# Designing a nanobody against a Streptomyces DUF4352 protein

The target is a DUF4352 domain-containing protein from Streptomyces: MFGLDDTVTYRNEVAVSLSKFTRGRSSSTAAPENTPYLKFTVRVENGGTSTVDTTALSVNCAYGEDGKEGELVIDSERGLKGSPSTRLLAGRSLAVTWACAVPESEKTVQIEVSPDFETETAIFTGDVK

The binder starts as this nanobody, numbered sequentially along its chain: QVQLVESGGGLVQAGGSLRLSCAASGRTDGIQNMAWFRQAPGKEREFVAAVVSGAITRYADSVKGRFTISRDNAKNTVFLQMNSLKPEDTAVYYCAAKVRVTVGGKRGSKTYWGQGTQVTVSS

Co-folded model of the target and the binder:
Amino acid sequence: MFGLDDTVTYRNEVAVSLSKFTRGRSSSTAAPENTPYLKFTVRVENGGTSTVDTTALSVNCAYGEDGKEGELVIDSERGLKGSPSTRLLAGRSLAVTWACAVPESEKTVQIEVSPDFETETAIFTGDVK
Amino acid sequence: QVQLVESGGGLVQAGGSLRLSCAASGRTDGIQNMAWFRQAPGKEREFVAAVVSGAITRYADSVKGRFTISRDNAKNTVFLQMNSLKPEDTAVYYCAAKVRVTVGGKRGSKTYWGQGTQVTVSS
């Protein structure tokens, strides 16, 4: 497990990190609507020599002591539209904005990032304001 | 701990359609993501489509607009609707599930694979 400000580097020199944590509430046209969320940036850097298939990049969120699932927030009005599918060439990086439903009172979160479908999930934990 | 069983493969003429199904059984409550991959003779297995993060669909560029992945509301079955099939789509299609697990007292993830189903598209 890693802290929310740590970088996870895999043996193939792919690196994953999180940044820019902010809170908001989704609009009435979002899925889910009118819901408190936690927004953050996921960065994937390909420091290796092979292409990484980030087409299946995924993020899962949990919060609280019971590890409740925070569902993905899609909200066009807030610019929350999930990441576009793409492949990540050697020497390149990508950054995507992700938002998960997290009640305003919950401070402890677990963010799980898979840079591609088969790579072991990077697990980040910590408190957000 | 998770078993995946594909069905719906077969022989079809170019331009035709097939619908693949994948039923998951066993300890399915930890399934995070489900996907389809394919492997043509002499090629590496390649990503086709996935349902990730609960509901987001992802597609390889080669199948966008022709294939649709969907998931049953119970989240134990995933489907791949394949339209406008081309000879290049000929492959063994594999269902995969990424599952949250505990290994050696640590939380992690593991990918489970089905046995595959053959899709053959004739010209």

Every structure and binding outcome here is computed, not measured.

## Trial 1: Q32Y + N33D + I56L

In the binder's CDR1, Q32 hydrogen-bonds to target E112, while N33 bonds to target S58 and rests against F117. I56, in CDR2, contacts target L72 and W98. What do these three swaps do?

Prediction: The effect is positive, and this becomes the baseline. Y32 bonds to target T121 instead, D33 and L56 keep their predecessors' contacts, and binder K98 also reaches T121. Added polar contact may help, though no swap can be credited alone.

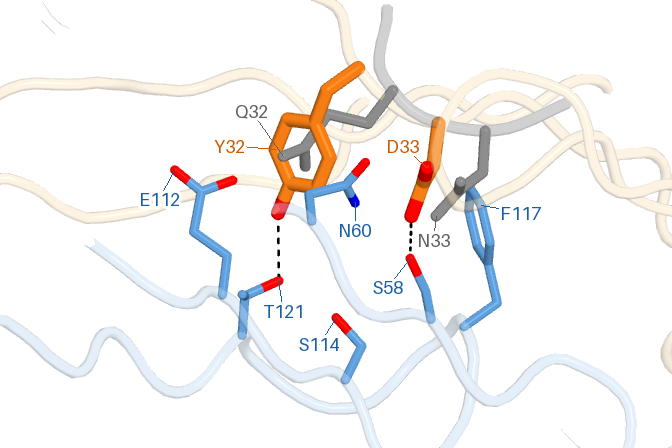
N33D and Q32Y near target S58, E112, F117 and T121, with old side chains gray, new ones orange and target residues blue. These views use one predicted model apiece and draw its polar contacts as dashes; the text goes by what most predictions agree on, which may be fewer bonds.

## Trial 2: K106E + G108K

In CDR3, K106 only grazes target M1, and G108 grazes target I123. Can such peripheral swaps matter?

Prediction: This is a better predicted binder and the new baseline. Both positions remain marginal, so the contacts do not explain the gain.

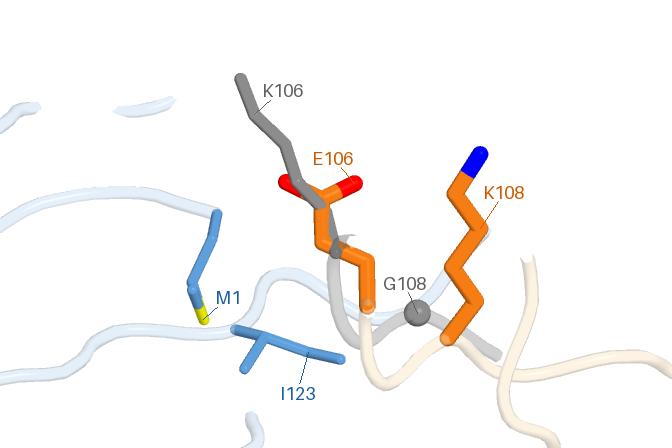
G108K and K106E near target M1 and I123.

## Trial 3: Y32G + S53P + R58N

Y32 bonds to target T121. In CDR2, S53 bonds to target V59's backbone and touches W98, while R58 contacts target T55 and bonds to S83. How does replacing all three fare?

Prediction: The effect is strongly negative, with no reliable pose, so the baseline stays. Glycine, proline and the shorter asparagine probably cannot supply the same hydrogen bonds.

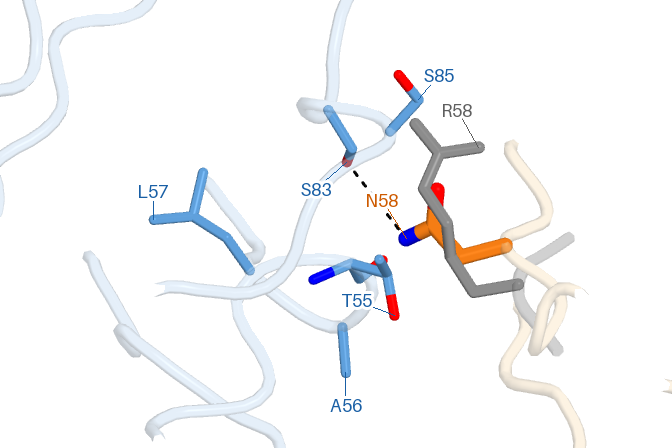
R58N near target T55, S83 and S85.

## Trial 4: A35V + A96V + S109T

Binder A35 and A96 both lie against target F117, and CDR3's S109 bonds to target T121. Is there room for branched side chains?

Prediction: The variant is a much poorer predicted binder, lacks a dependable pose and is dropped. The valines may crowd the space that receives F117.

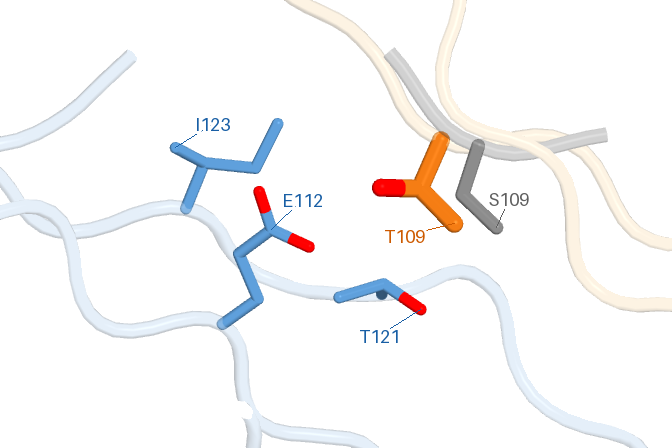
S109T near target E112, T121 and I123.

## Trial 5: S53N + L56Y + Y59V

S53 meets target V59 and W98, L56 sits on target L72 and W98, and binder Y59 brushes target T55 and S85. What does this reshaping bring?

Prediction: A large negative effect leaves the baseline in place. Y56 gains bonds to the backbone of target K81 and S83, and N53 keeps the backbone bond, but both leave W98. Binder V59 has no lasting contact. The new bonds may not repay the lost packing.

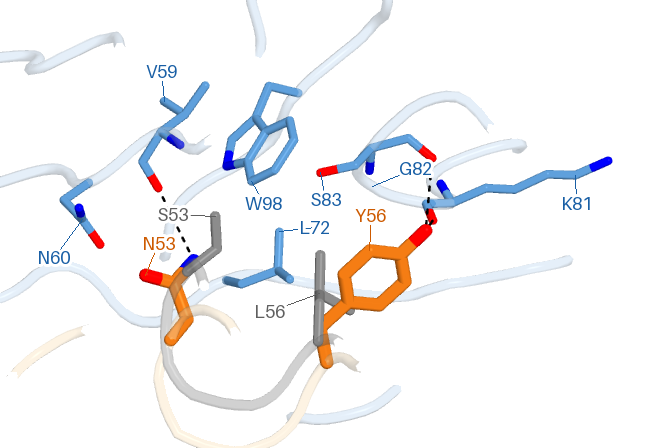
L56Y and S53N near target V59, K81, S83 and W98.

## Trial 6: S53R + A96M + E106L

S53 sits by target V59 and W98, A96 lies against target F117, and E106 skims target M1. What happens with bulkier or greasier residues?

Prediction: This is a far poorer predicted binder, with no trustworthy pose, and is discarded. Arginine and methionine may overfill close-fitting sites.

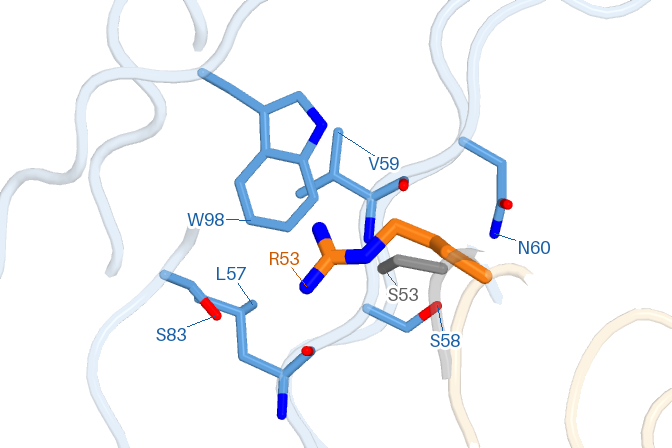
S53R, laid onto the earlier pose, near target S58, V59 and W98.

## Trial 7: S53T + R100L

S53 bonds to target V59's backbone, and CDR3's R100 forms a salt bridge with target E112. How do threonine and leucine compare?

Prediction: The effect is strongly negative, and the baseline holds. T53 keeps its bond and adds contact with target L72, but L100 hardly reaches target E112 or I123. Losing the charge pair is a plausible cost.

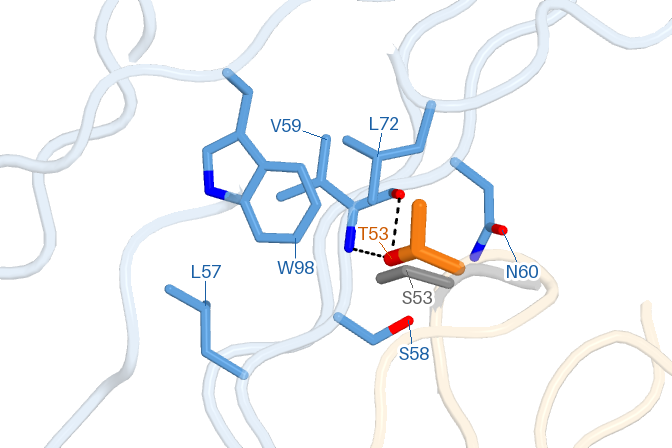
S53T near target V59, L72 and W98.

## Trial 8: M34G + A35N + S109Y

In CDR1, M34 grazes target F117 and A35 rests on it, while S109 bonds to target T121. What follows from changing their sizes?

Prediction: The result is a much poorer predicted binder with an uncertain pose, and is set aside. Position 34 usually faces a nanobody's core, so glycine may loosen the fold, while asparagine may fit badly beside F117.

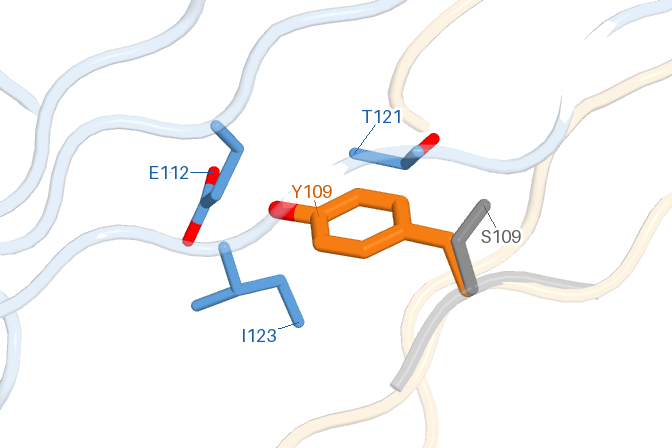
S109Y near target E112, T121 and I123.

## Trial 9: D33R + A35P + S109M

D33 bonds to target S58 and, with A35, contacts target F117. S109 bonds to target T121. How does a charge reversal fare alongside proline and methionine?

Prediction: The effect is sharply negative and no convincing pose emerges, so the baseline stays. Proline may distort the strand beneath F117, and methionine lacks serine's hydroxyl.

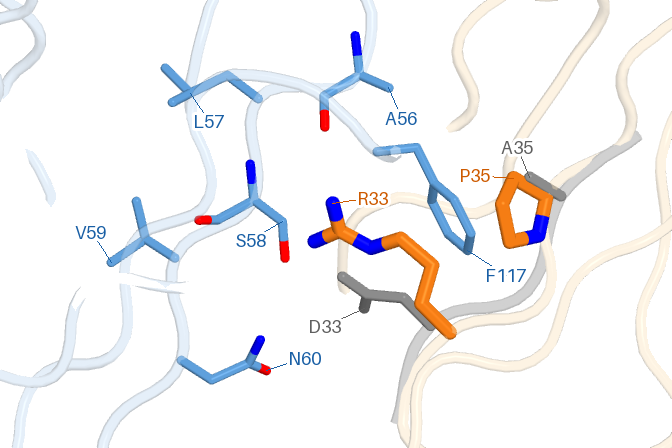
D33R and A35P, laid onto the earlier pose, near target S58 and F117.

## Trial 10: M34L + S53R + R107E

M34 skims target F117, S53 meets target V59 and W98, and CDR3's R107 brushes target Q110 and I123. What does this combination do?

Prediction: It makes a far poorer predicted binder, without a reliable pose, and is dropped. Sharing S53R with trial 6 suggests crowding at 53, though neither trial isolates it.

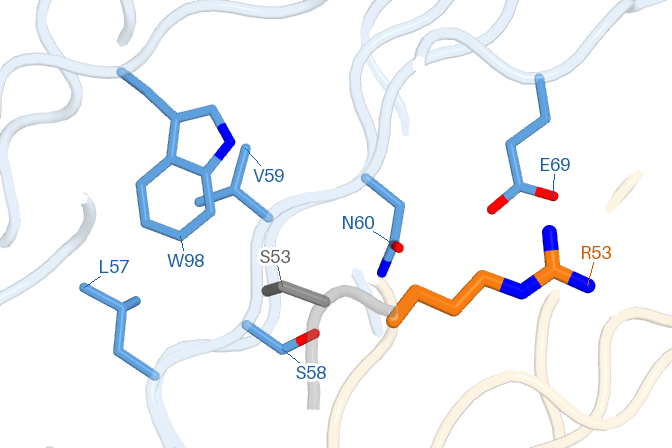
S53R, laid onto the earlier pose, near target V59, N60 and W98.

## Trial 11: Y32L + G54A + K98H

Y32 bonds to target T121, and G54 grazes target N60. CDR3's K98 lies along target F117, bonding to S114, T121 and the backbone of F117 and T119. Can the replacements fill these roles?

Prediction: The effect is strongly negative, and the baseline stands. L32 rests on N60, A54 has no stable contact, and H98 keeps only the F117 contacts. Histidine probably lacks the reach for lysine's network.

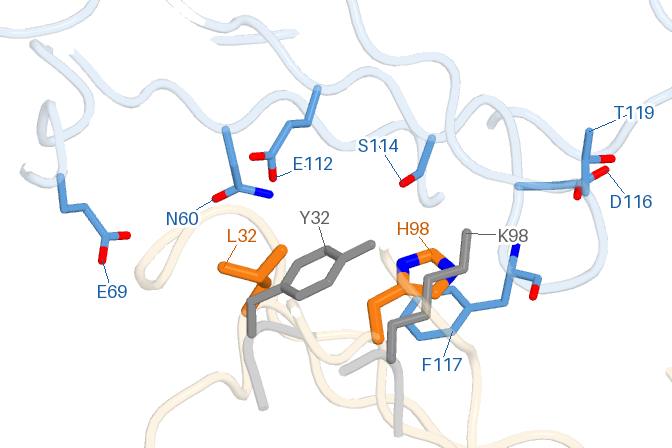
K98H and Y32L near target N60, S114, F117 and T119.

## Trial 12: S53A + R58Y + E106V

S53 bonds to target V59's backbone, R58 bonds to target S83, and E106 skims target M1. How do less polar residues fare?

Prediction: This much poorer predicted binder has no dependable pose and is discarded. Alanine loses the hydroxyl, and tyrosine is unlikely to reproduce arginine's bonds.

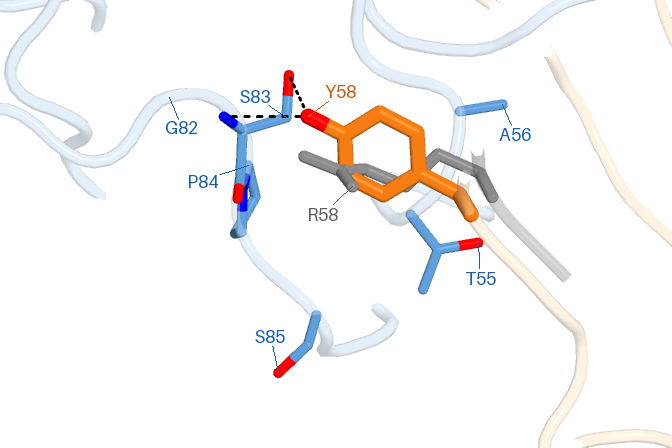
R58Y near target T55, S83 and P84.

## Trial 13: R58L + Y59F

R58 contacts target T55 and bonds to S83, while binder Y59 brushes target T55 and S85. What do two hydrophobic swaps achieve?

Prediction: The effect is strongly negative, leaving the baseline unchanged. L58 only rests on target A56, F59 makes no lasting contact, and binder F47 loses target T55. The missing S83 bonds are the likeliest cause.

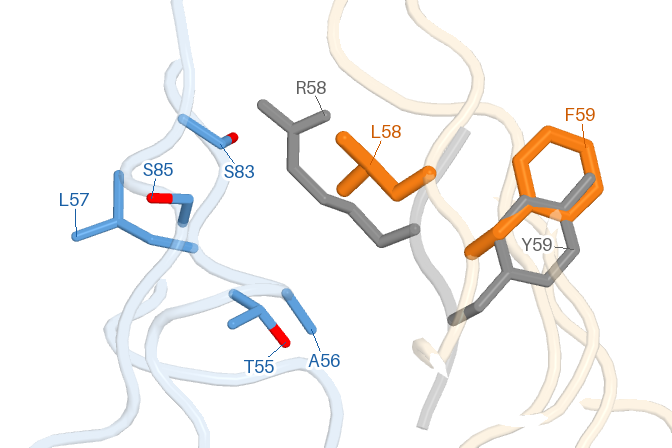
R58L and Y59F near target T55, A56 and S83.

## Trial 14: V52I + S53G + A55F

In CDR2, V52 lies against target S58, S53 meets target V59 and W98, and A55 has no regular partner. What comes of redistributing the loop's bulk?

Prediction: This is a far better predicted binder and becomes the baseline. I52 contacts W98, G53 only grazes target L72, and F55 spreads over target A31, L72 and I74. Binder L56 trades W98 for target G82, and Y32 trades T121 for target N60. Glycine may let the loop settle its larger neighbours onto this hydrophobic patch, but the swaps are not tested separately.

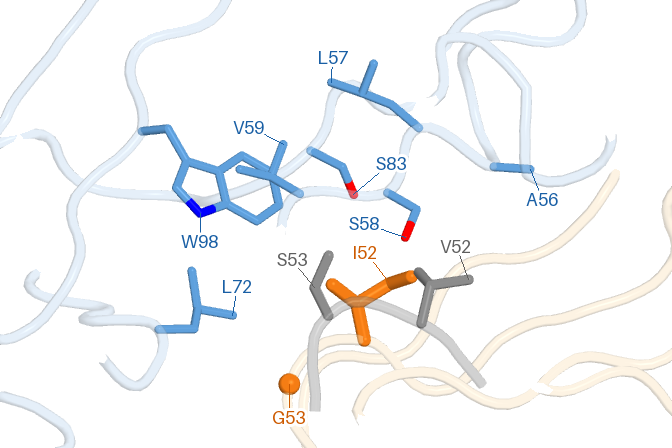
V52I and S53G near target S58, V59, L72 and W98.

## Trial 15: R58L + R100Q + S109Y

R58 now bonds to target S83 and the backbone of K81, S83 and P84. R100 rests on target N60, and S109 bonds to target E112. Can these partners be exchanged?

Prediction: The effect is heavily negative, with no credible pose, so the baseline stays. Leucine's side chain cannot hydrogen-bond, and tyrosine may be too large at 109.

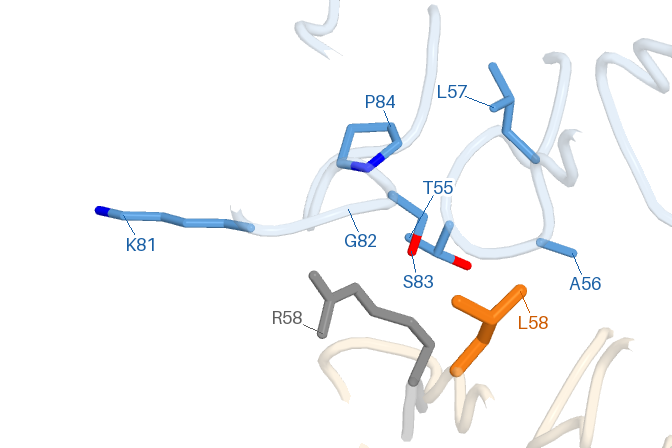
R58L near target K81, S83 and P84.

## Trial 16: G53S + Y59N + R107L

G53 grazes target L72, and binder Y59 grazes target T55. R107 now bonds to the backbone of target E65 and D66, and also contacts G67 and Q110. What do these swaps change?

Prediction: They give a much poorer predicted binder, which is dropped. S53 touches L72, binder N59 has no stable contact, and L107 only skims target Q110, E112 and I123. Binder F55 also loses target A31. Releasing the acidic loop may account for part of the decline.

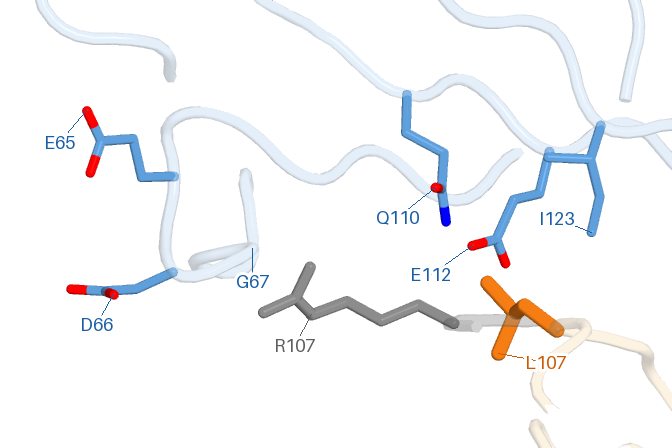
R107L near target E65, D66, G67 and Q110.

## Trial 17: A35V + R100N

A35 lies against target F117, and R100 against target N60. How does enlarging one and shortening the other work out?

Prediction: The effect is strongly negative, and the baseline remains. V35 still touches F117, while N100 only grazes target E112. Binder R107 gains a salt bridge to E112 but loses target E65 and G67, so CDR3 may be shifting unfavorably.

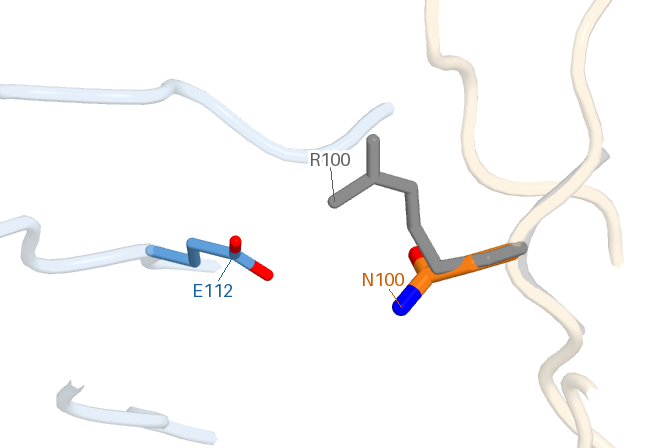
R100N, with the old binder laid onto the new pose, near target E112.

## Trial 18: Y32F + L56N + S109L

Y32 rests on target N60, L56 lies on target L72 and G82, and S109 bonds to target E112. What happens when their polarity changes?

Prediction: This is a far poorer predicted binder, has no reliable pose and is discarded. Asparagine may suit L72 poorly, and leucine offers E112 no side-chain bond.

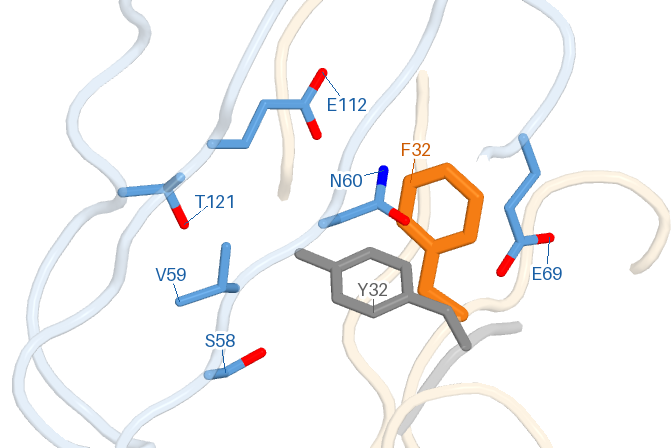
Y32F near target S58, N60 and E112.

## The final design

The best design comes from trial 14 and carries Q32Y + N33D + V52I + S53G + A55F + I56L + K106E + G108K. It is a far better predicted binder than the start, with a confidently modelled interface.

Its sequence is: QVQLVESGGGLVQAGGSLRLSCAASGRTDGIYDMAWFRQAPGKEREFVAAVIGGFLTRYADSVKGRFTISRDNAKNTVFLQMNSLKPEDTAVYYCAAKVRVTVGGERKSKTYWGQGTQVTVSS

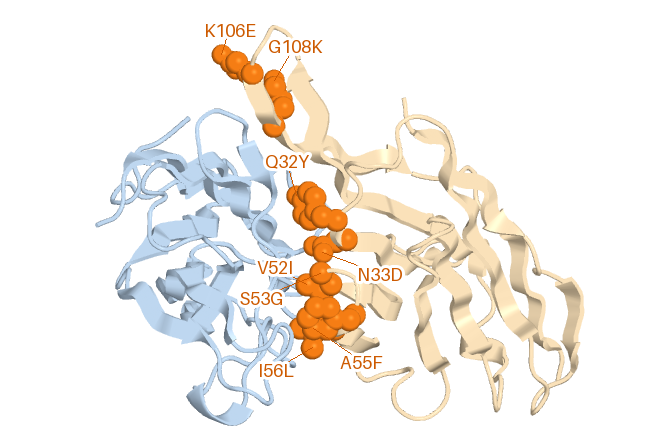
The final complex, with the target pale blue, the binder pale orange and side chains that differ from the start as orange spheres.

## What this target wants

Because swaps always come in groups, these preferences are inferences. The predictions favor enclosing target F117 with small binder residues, A35 and A96, alongside D33, F37, K98 and T111. Nearby, binder R45 and W113 hold target E118. On the hydrophobic patch around target L72, I74 and W98, they favor binder I52, F55 and L56, with glycine at 53.

At the polar edges, they favor long, basic binder side chains: R58 for the target's K81–P84 loop, K98 for the backbone of F117 and T119, R100 beside N60, and R107 for E65 and D66. Binder S109 supplies a small hydroxyl for target E112, and Y32 covers target N60.

The predictions argue against enlarging binder positions 35, 53, 96 or 109, and against replacing those basic residues, even when the replacement brings new contacts elsewhere.